The target is small ubiquitin-related modifier 3.

Target sequence: MSEEKPKEGVKTENDHINLKVAGQDGSVVQFKIKRHTPLSKLMKAYCERQGLSMRQIRFRFDGQPINETDTPAQLEMEDEDTIDVFQQQTGGVPESSLAGHSF

Starting antibody Fv, numbered sequentially along each chain: VH: QVQLVQSGAEVKKPGASVKVSCKGSGYNIEDYIMHWVRQAPGQRLEWIGEIFAKYGTLKYNQKFKGRVTLTVDISASTAYMELSSLRSEDTAVYYCAREDIKKNDQIWGQGTLVTVSS VL: DVVMTQSPLSLPVTPGEPASISCRSSQSLLNSNGNTKLNWYLQKPGQSPQLLIYGVSNRVSGVPDRFSGSGSGTDFTLKISRVEAEDVGVYYCMQSQLSPPTFGQGTKVEIK

The two are predicted to dock like this:
Amino acid sequence: MSEEKPKEGVKTENDHINLKVAGQDGSVVQFKIKRHTPLSKLMKAYCERQGLSMRQIRFRFDGQPINETDTPAQLEMEDEDTIDVFQQQTGGVPESSLAGHSF
Amino acid sequence: QVQLVQSGAEVKKPGASVKVSCKGSGYNIEDYIMHWVRQAPGQRLEWIGEIFAKYGTLKYNQKFKGRVTLTVDISASTAYMELSSLRSEDTAVYYCAREDIKKNDQIWGQGTLVTVSS
Amino acid sequence: DVVMTQSPLSLPVTPGEPASISCRSSQSLLNSNGNTKLNWYLQKPGQSPQLLIYGVSNRVSGVPDRFSGSGSGTDFTLKISRVEAEDVGVYYCMQSQLSPPTFGQGTKVEIK
């Protein structure tokens, strides 16, 4: 049985990975993102797509909060890794105008 | 005037693939979510998935995972749905539908009949 | 998947009279932070579906006020206060609160 191959950091033309964002509604949104792009870009896109406020939800990878400046490379994310979304536990300002999308 | 015009009817054999096109006019296709829905004869409507080209995001109904691919060609203002490994139960009218999150309205294509038979 | 069950499945109506369509979900669609994602669609004969009501009770721009939606949790209702000839077709409820979005089996409204 051969030894497991060590993982190498790559910063060349293969900088994109596909990430999954799993919501508590059972949805999975797929994102394609560069390994060195801040995950805040993904978080903003998710909120716009889902009709949510950044104040209403938290993003976690491997159980740890994702910071705005974290990148996939810094968190050692791999292709097809999953980010989990959770509802904010303490009350932000409720947005009664956030009806969500019509689908 | 916003319109979605779909490709014409298709007849396929089991095991083949089909690619249905949905051409948008009167708006910028990448700025809105495009949904795909089908309706088999005598059956309820069934959601297949969505694509939001602005952010490159995709959602798929798990029922179709591995068999459906959604794409958008922005320069052609056209969305595509490709369904592979076709079965007779995939016979249906396939619709594209544009969602406007801000106005909570929808524009639907005219539908494309896909028939899968021996 | 959430199963959406409509009743009645066939609804013949005299023009000018009210119509009421029930939709029940197999799981609660309650949302502690906002609106319930429950929609109503009409598919007129030979046409694509069109959205009438979103978020339980909100009419899409241009939909007549004779259409109203209500309900909460698992029980939802579409009412047409006075049915007109152009209202014939099949009505579907749809939930998008839980993935995947799912539709009811439809209620055919026709003039008797």
């Amino acid at each position: 049985m051969s030894e497991e191959k060590p993982k190498e950091g790559v910063k060349t033309e293969n900088d994109h990975i596909n990430l999954k964002v799993a919501g508590q509604d059972g949805s999975v949104v797929q994102f394609k993102i560069k390994r060195h792009t801040p995950l805040s870009k993904l978080m903003k896109a998710y909120c716009e797509r889902q009709g949510l406020s950044m104040r209403q939800i938290r993003f976690r990878f491997d159980g740890q909060p994702i910071n705005e400046t974290d990148t996939p490379a810094q968190l050692e994310m791999e292709d097809e890794d999953t980010i989990d979304v959770f509802q904010q536990q303490t009350g932000g300002v409720p947005e009664s105008s956030l009806a969500g999308h019509s689908f | 005037q916003v319109q979605l015009v779909q490709s014409g009817a298709e007849v396929k054999k089991p095991g083949a693939s089909v690619k249905v096109s949905c051409k948008g006019s009167g708006y910028n296709i990448e700025d809105y979510i495009m949904h795909w829905v089908r309706q088999a004869p005598g059956q309820r409507l069934e959601w297949i998935g969505e694509i939001f080209a602005k952010y490159g995001t995709l959602k798929y109904n798990q029922k179709f995972k591995g068999r459906v691919t959604l794409t958008v060609d922005i320069s052609a203002s056209t969305a595509y749905m490709e369904l592979s490994s076709l079965r007779s139960e995939d016979t249906a009218v396939y619709y594209c539908a544009r969602e406007d999150i801000k106005k909570n309205d929808q524009i639907w294509g005219q539908g494309t009949l896909v028939t899968v038979s021996s | 998947d959430v199963v959406m069950t409509q009743s009645p499945l066939s609804l013949p109506v005299t023009p000018g009279e009210p119509a009421s369509i029930s939709c029940r979900s197999s799981q609660s669609l309650l949302n502690s932070n906002g609106n319930t994602k429950l929609n109503w669609y009409l598919q007129k004969p030979g046409q694509s579906p069109q959205l009438l009501i979103y978020g339980v009770s909100n009419r899409v721009s241009g939909v007549p006020d004779r259409f109203s939606g209500s309900g909460s949790g698992t029980d939802f209702t579409l009412k047409i206060s006075r049915v007109e000839a152009e209202d014939v077709g099949v009505y579907y409820c749809m939930q998008s609160q839980l993935s995947p979005p799912t539709f009811g089996q439809g209620t055919k409204v026709e003039i008797k």

All structures and binding effects described here are computed predictions, not laboratory measurements.

## Step 1: heavy-chain I33S / light-chain N35L

Heavy-chain I33 rests against target R49, and light-chain N35 grazes target L98. Following these swaps, the antibody is predicted to bind far more weakly, so the starting design remains the baseline. The variant cannot be placed reliably on the target. Lost packing around R49 may contribute, but the two effects cannot be separated.

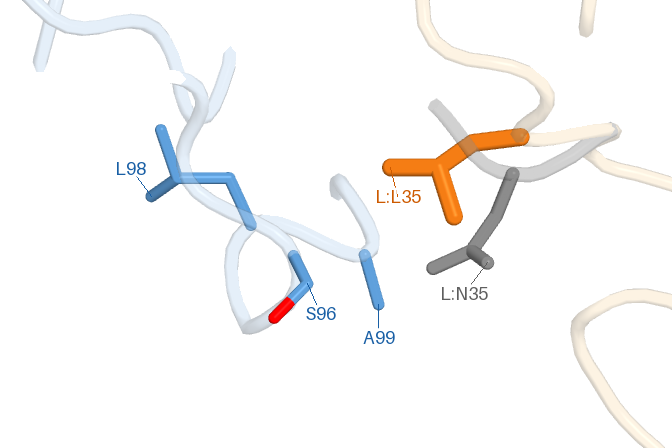
Light-chain N35L, overlaid on the baseline pose, with the old side chain gray, the new one orange, and target S96, L98 and A99 blue. Only one of the repeated predictions is pictured each time, with dashes for its possible hydrogen bonds; the discussion ignores those that don't recur across predictions.

## Step 2: light-chain Q97T

Light-chain Q97, in CDR-L3, makes marginal contact with target D25. The variant shows a predicted affinity gain and becomes the baseline. T97 is equally peripheral, but neighbouring light-chain L98 now lies against D25, suggesting that threonine helps by adjusting the loop.

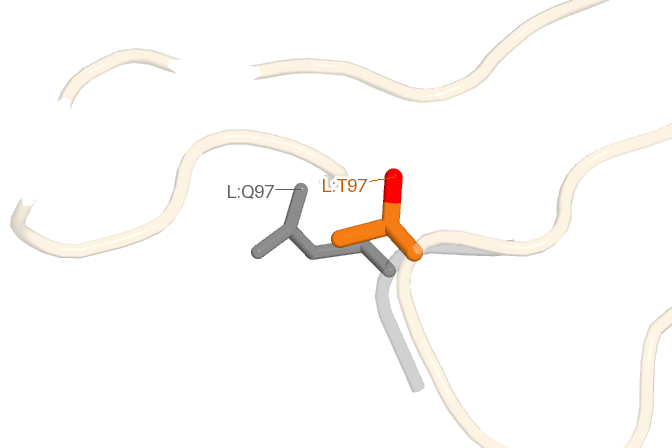
Light-chain Q97T, with no target residue close enough to be drawn.

## Step 3: heavy-chain F52W/G56N

In CDR-H2, F52 only brushes target E48 and R49, and G56 skims target Q30, F31 and K32. The modelled complex is tighter than the baseline, and both swaps carry forward.

W52 packs against E48 and R49, while N56 contacts K32 and forms a backbone hydrogen bond with it. Heavy-chain Y60 gains contact with target Q30, and heavy-chain W108 loses target F103. Both larger side chains probably fill underused space, though neither can be credited alone.

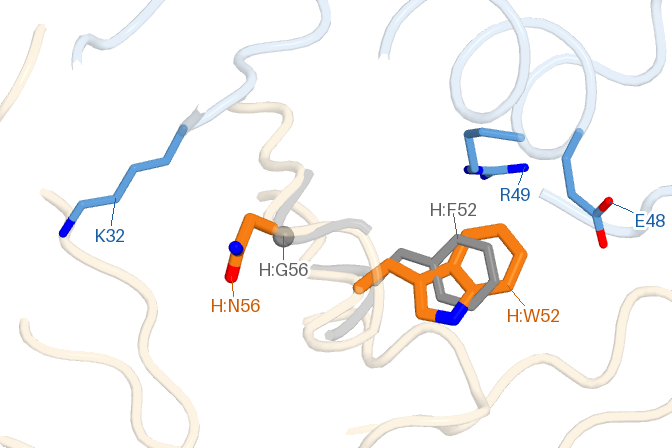
Heavy-chain F52W/G56N with target K32, E48 and R49.

## Step 4: light-chain K37W

K37, in CDR-L1, lightly touches target Q50, H101 and F103. Tryptophan here is expected to give a poorer binder and is dropped. W37 settles against target H101, while heavy-chain I101 loses its packing there. The bulky ring may disturb existing contacts, at a cost that new ones nearby do not repay.

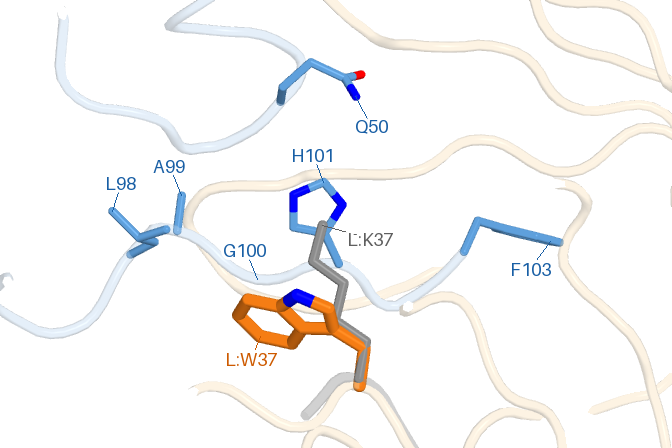
Light-chain K37W with target Q50, G100, H101 and F103.

## Step 5: heavy-chain N56G/E99S / light-chain L98H

Heavy-chain N56 holds target K32, and light-chain L98 contacts target D25. Heavy-chain E99, in CDR-H3, forms a salt bridge with target R49 and hydrogen bonds to the backbone of target S102 and F103. Predicted binding is greatly weakened, and the baseline stands. No dependable complex emerges. Serine lacks glutamate's reach and charge, a plausible cause, although the other swaps may contribute.

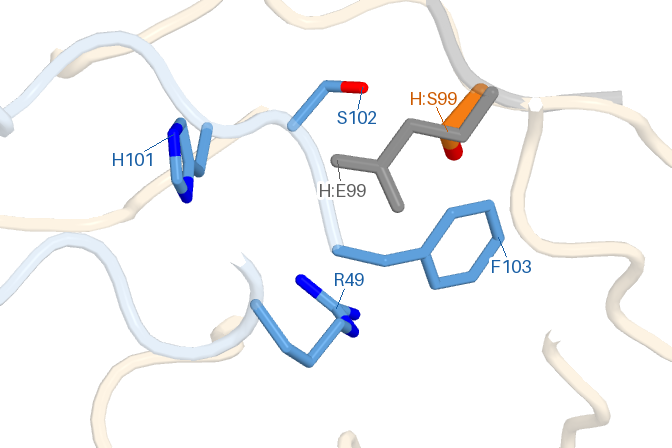
Heavy-chain E99S, overlaid on the baseline pose, with target R49, H101, S102 and F103.

## Step 6: heavy-chain Y55H/I101H

Heavy-chain Y55 lies against A45 and E48 of the target helix, and heavy-chain I101 against target H101. Following these swaps, predicted binding is about as strong as before, and neither is kept. Both histidines preserve the packing, which may explain the tie, and H55 adds a hydrogen bond to E48.

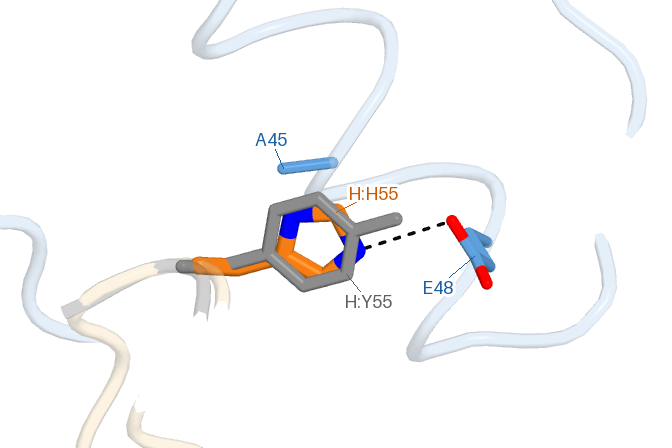
Heavy-chain Y55H with target A45 and E48.

## Step 7: heavy-chain N104H

N104, in CDR-H3, sits against target G100. The variant shows a large predicted affinity loss and is discarded. H104 contacts target H101 instead. Target F103 gains other partners but loses packing from heavy-chain E99, while heavy-chain E50 and Y60 stop packing against target R49 and Q30. The ring may shift the target's tail and unsettle the wider interface.

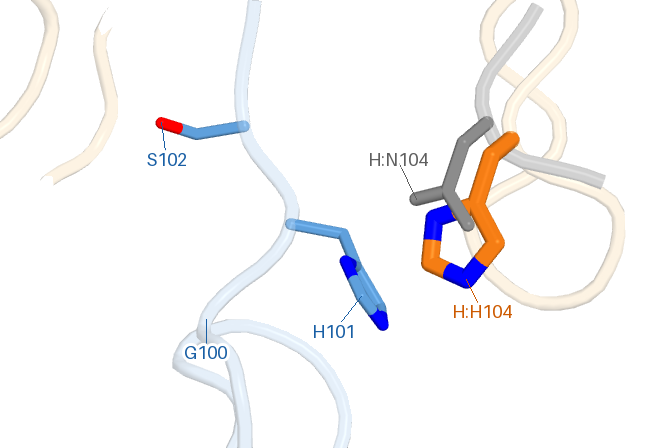
Heavy-chain N104H with target G100, H101 and S102.

## Step 8: heavy-chain T57V

T57, in CDR-H2, covers V29 and F31 on a target strand. The complex is predicted to be much less tight than the baseline, so threonine stays. V57 retains only F31, and heavy-chain K59 loses its hydrogen bond to target Q50. Because valine is similar in size, the threonine hydroxyl may be what positions this segment.

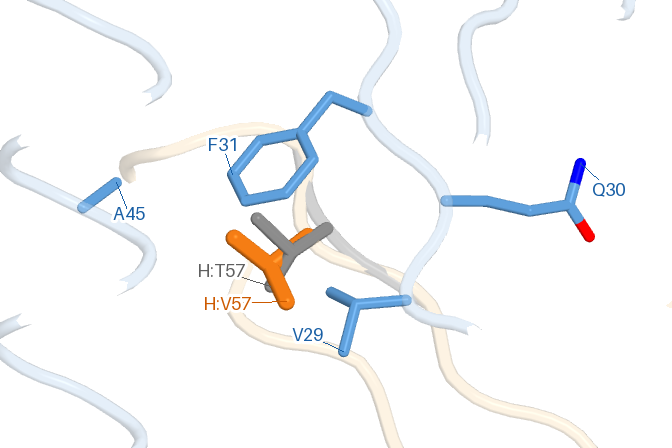
Heavy-chain T57V with target V29, Q30, F31 and A45.

## Step 9: heavy-chain Y55S/L58V

Y55 contacts target A45 and E48, while L58 pairs its backbone with target Q30. These swaps are expected to make a poorer binder and are not retained. V58 keeps the backbone bond and adds packing against Q30, but S55 scarcely reaches the target. Lost coverage of the helix is the likelier cause.

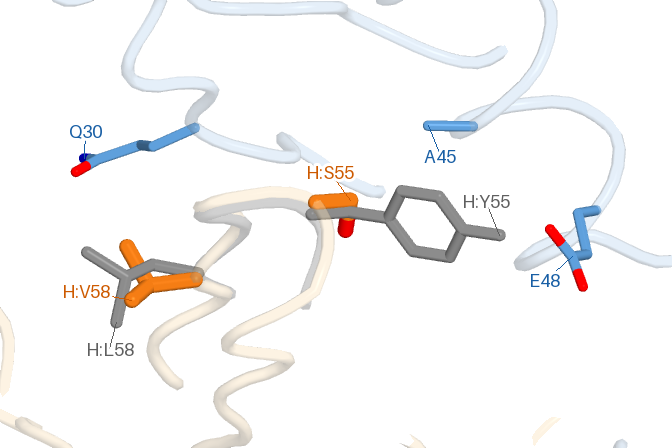
Heavy-chain Y55S/L58V with target Q30, A45 and E48.

## Step 10: heavy-chain Y55V/N104D / light-chain N39G

Heavy-chain Y55 meets target A45 and E48, heavy-chain N104 meets target G100, and light-chain N39 hydrogen bonds to the backbone of target S102. Predicted binding improves, and all three swaps enter the baseline.

V55 preserves the helix packing, so an aromatic ring appears unnecessary. D104 only grazes G100, and G39 has no stable contact. Heavy-chain K54 gains a salt bridge to target E48, while heavy-chain K59 and E99 gain packing against target R49 and H101, respectively. Losses include the E99 salt bridge to R49. The benefit may reflect an overall resettling and cannot be assigned to one swap.

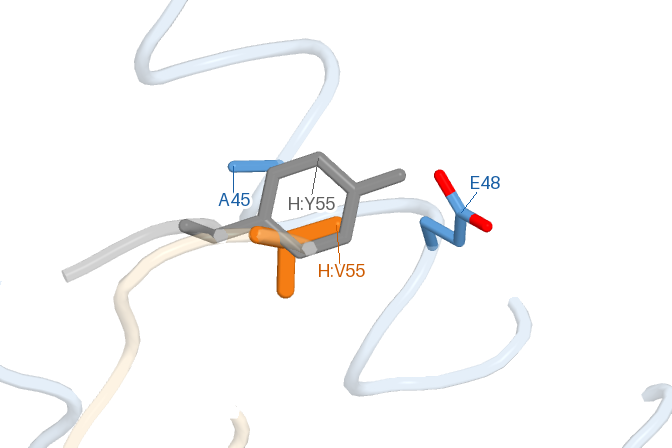
Heavy-chain Y55V with target A45 and E48.

## Step 11: heavy-chain D100E / light-chain L98K

Heavy-chain D100 hydrogen bonds through its backbone to target H101, and light-chain L98 now only brushes target D25. The variant loses predicted affinity and is set aside. E100 makes only faint contact with H101, and K98 remains marginal at D25 despite its opposite charge. The missing hydrogen bond may account for the decline.

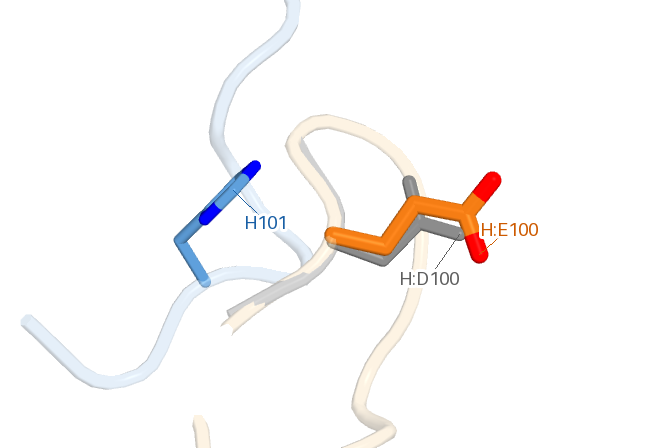
Heavy-chain D100E with target H101.

## Step 12: heavy-chain E99Y/I101G / light-chain L98H

Heavy-chain E99 engages target H101 through F103, heavy-chain I101 contacts target R49, L98 and H101, and light-chain L98 skims target D25. The modelled complex is far less tight than the baseline, which stands. Its geometry is too uncertain to assign contacts. Tyrosine may crowd the target's tail, and glycine may loosen CDR-H3.

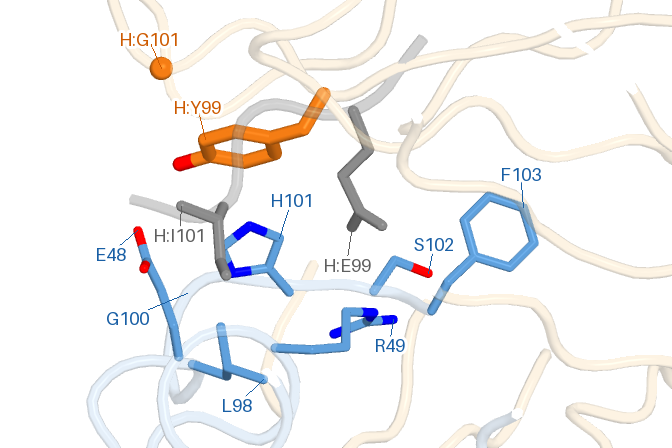
Heavy-chain E99Y/I101G, overlaid on the baseline pose, with target R49, L98, H101, S102 and F103.

## Step 13: heavy-chain I101L

I101 spans target R49, L98 and H101. Leucine is expected to be on par with the baseline and is not adopted. It keeps the packing against target L98 and H101 but not R49, suggesting that this contact with R49 is dispensable.

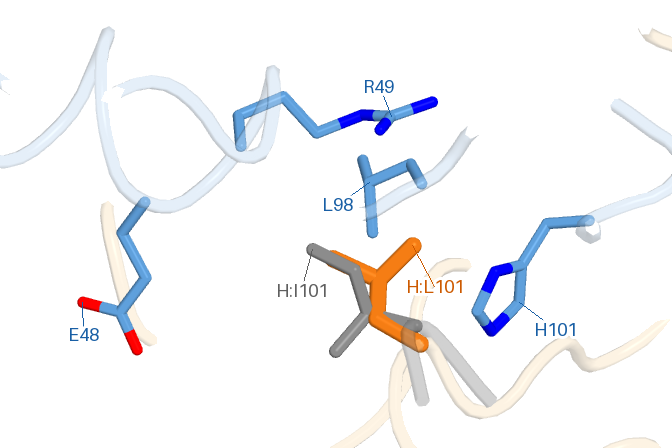
Heavy-chain I101L with target E48, R49, L98 and H101.

## Step 14: heavy-chain I101N

Here a polar side chain replaces the isoleucine lying against target R49, L98 and H101. Following the swap, computed binding is about as strong as before, and isoleucine stays. N101 hydrogen bonds to target R49 and the backbone of target E48, which may compensate for the lost packing.

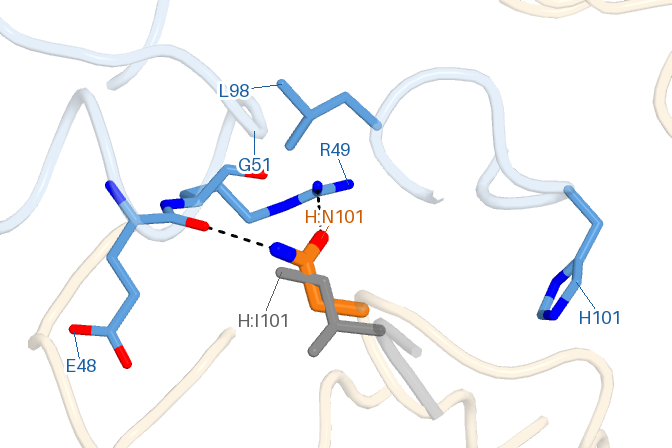
Heavy-chain I101N with target E48, R49, L98 and H101.

## Step 15: heavy-chain N56L/E99V

N56 hydrogen bonds to the target backbone at K32, and E99 does so at S102 and F103. The variant shows a large predicted affinity loss and is dropped. No reliable binding arrangement is found. Neither hydrophobic side chain can make those bonds, so either swap could be responsible.

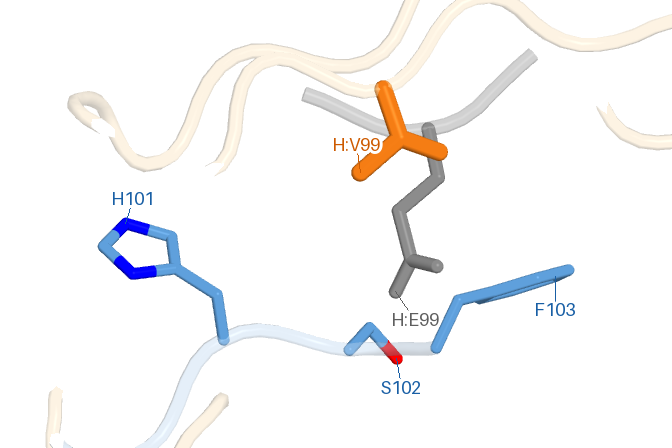
Heavy-chain E99V with target H101, S102 and F103.

## Step 16: heavy-chain W52D/Q106Y / light-chain N33I

Heavy-chain W52 covers target E48 and R49, heavy-chain Q106 contacts target F103, and light-chain N33 contacts target P94. The complex is predicted to be far less tight, leaving the baseline in place. New contacts cannot be assigned with confidence. Aspartate removes a broad ring and may repel E48, while tyrosine may crowd F103.

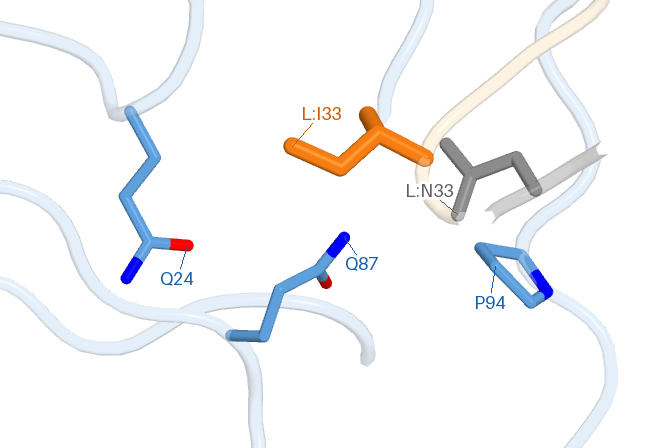
Light-chain N33I, overlaid on the baseline pose, with target Q24, Q87 and P94.

## Step 17: heavy-chain T57R/K103N

T57 lies against target V29 and F31, while K103 just reaches target G100 and H101. The pair is expected to give a far poorer binder and is rejected. The variant has no trustworthy placement. Arginine may be too long for position 57, which also responds poorly to valine, but K103N could contribute.

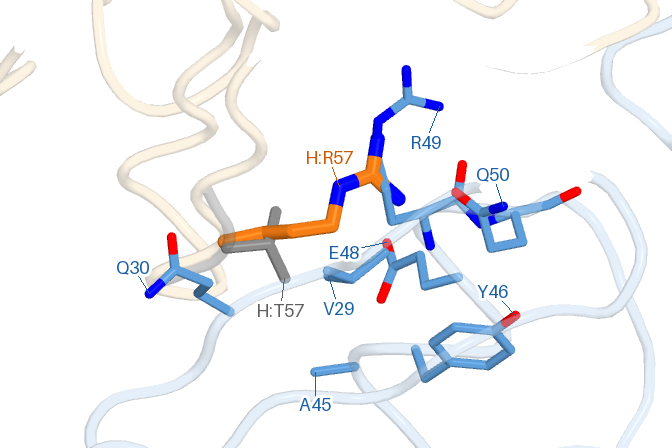
Heavy-chain T57R, overlaid on the baseline pose, with target V29, Q30, A45 and R49.

## Overall design and target preferences

The best design is the step 10 variant, carrying heavy-chain F52W/Y55V/G56N/N104D and light-chain N39G/Q97T. It is predicted to bind far better than the start, with moderate confidence in the modelled interface.

Final sequence: VH: QVQLVQSGAEVKKPGASVKVSCKGSGYNIEDYIMHWVRQAPGQRLEWIGEIWAKVNTLKYNQKFKGRVTLTVDISASTAYMELSSLRSEDTAVYYCAREDIKKDDQIWGQGTLVTVSS VL: DVVMTQSPLSLPVTPGEPASISCRSSQSLLNSNGNTKLGWYLQKPGQSPQLLIYGVSNRVSGVPDRFSGSGSGTDFTLKISRVEAEDVGVYYCMQSTLSPPTFGQGTKVEIK

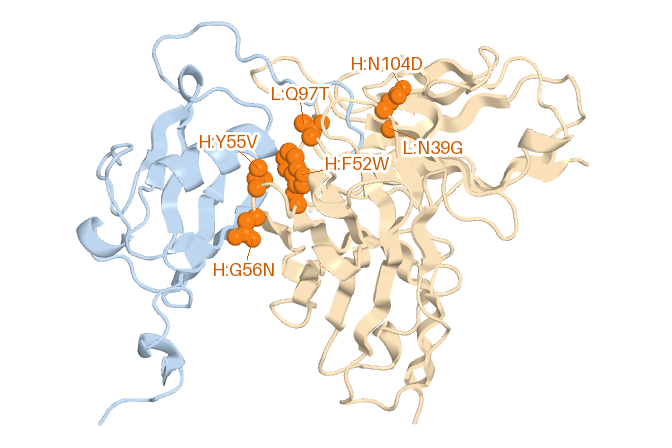
The final complex, with the target pale blue, the antibody pale orange, and side chains that differ from the start as orange spheres.

The predictions favor a binder that holds the target's C-terminal tail together with its helix and adjacent strand. Target F103 sits in a largely hydrophobic pocket that includes heavy-chain H35, V37, W47 and W108 and light-chain M94 and P101. Heavy-chain E99 hydrogen bonds to the tail's backbone, and every variant replacing it fares far worse, though always alongside other swaps.

At the helix, the favored heavy-chain combination is a broad aromatic at 52, a side chain at 55 that reaches target A45 and E48, and complementary charges, with E50 facing target R49 and K54 facing target E48. Along the strand, it is a polar N56, a small hydroxyl-bearing T57 and backbone pairing at 58. Threonine is preferred to glutamine at light-chain 97, while heavy-chain 101 accepts isoleucine, leucine or asparagine about equally.

The clearest swaps to avoid are heavy-chain T57V and those adding rings beside the tail, heavy-chain N104H and light-chain K37W. Serine at heavy-chain 33 or 55, aspartate at 52 and arginine at 57 also look unfavorable in the predictions, although that evidence comes only from combined swaps.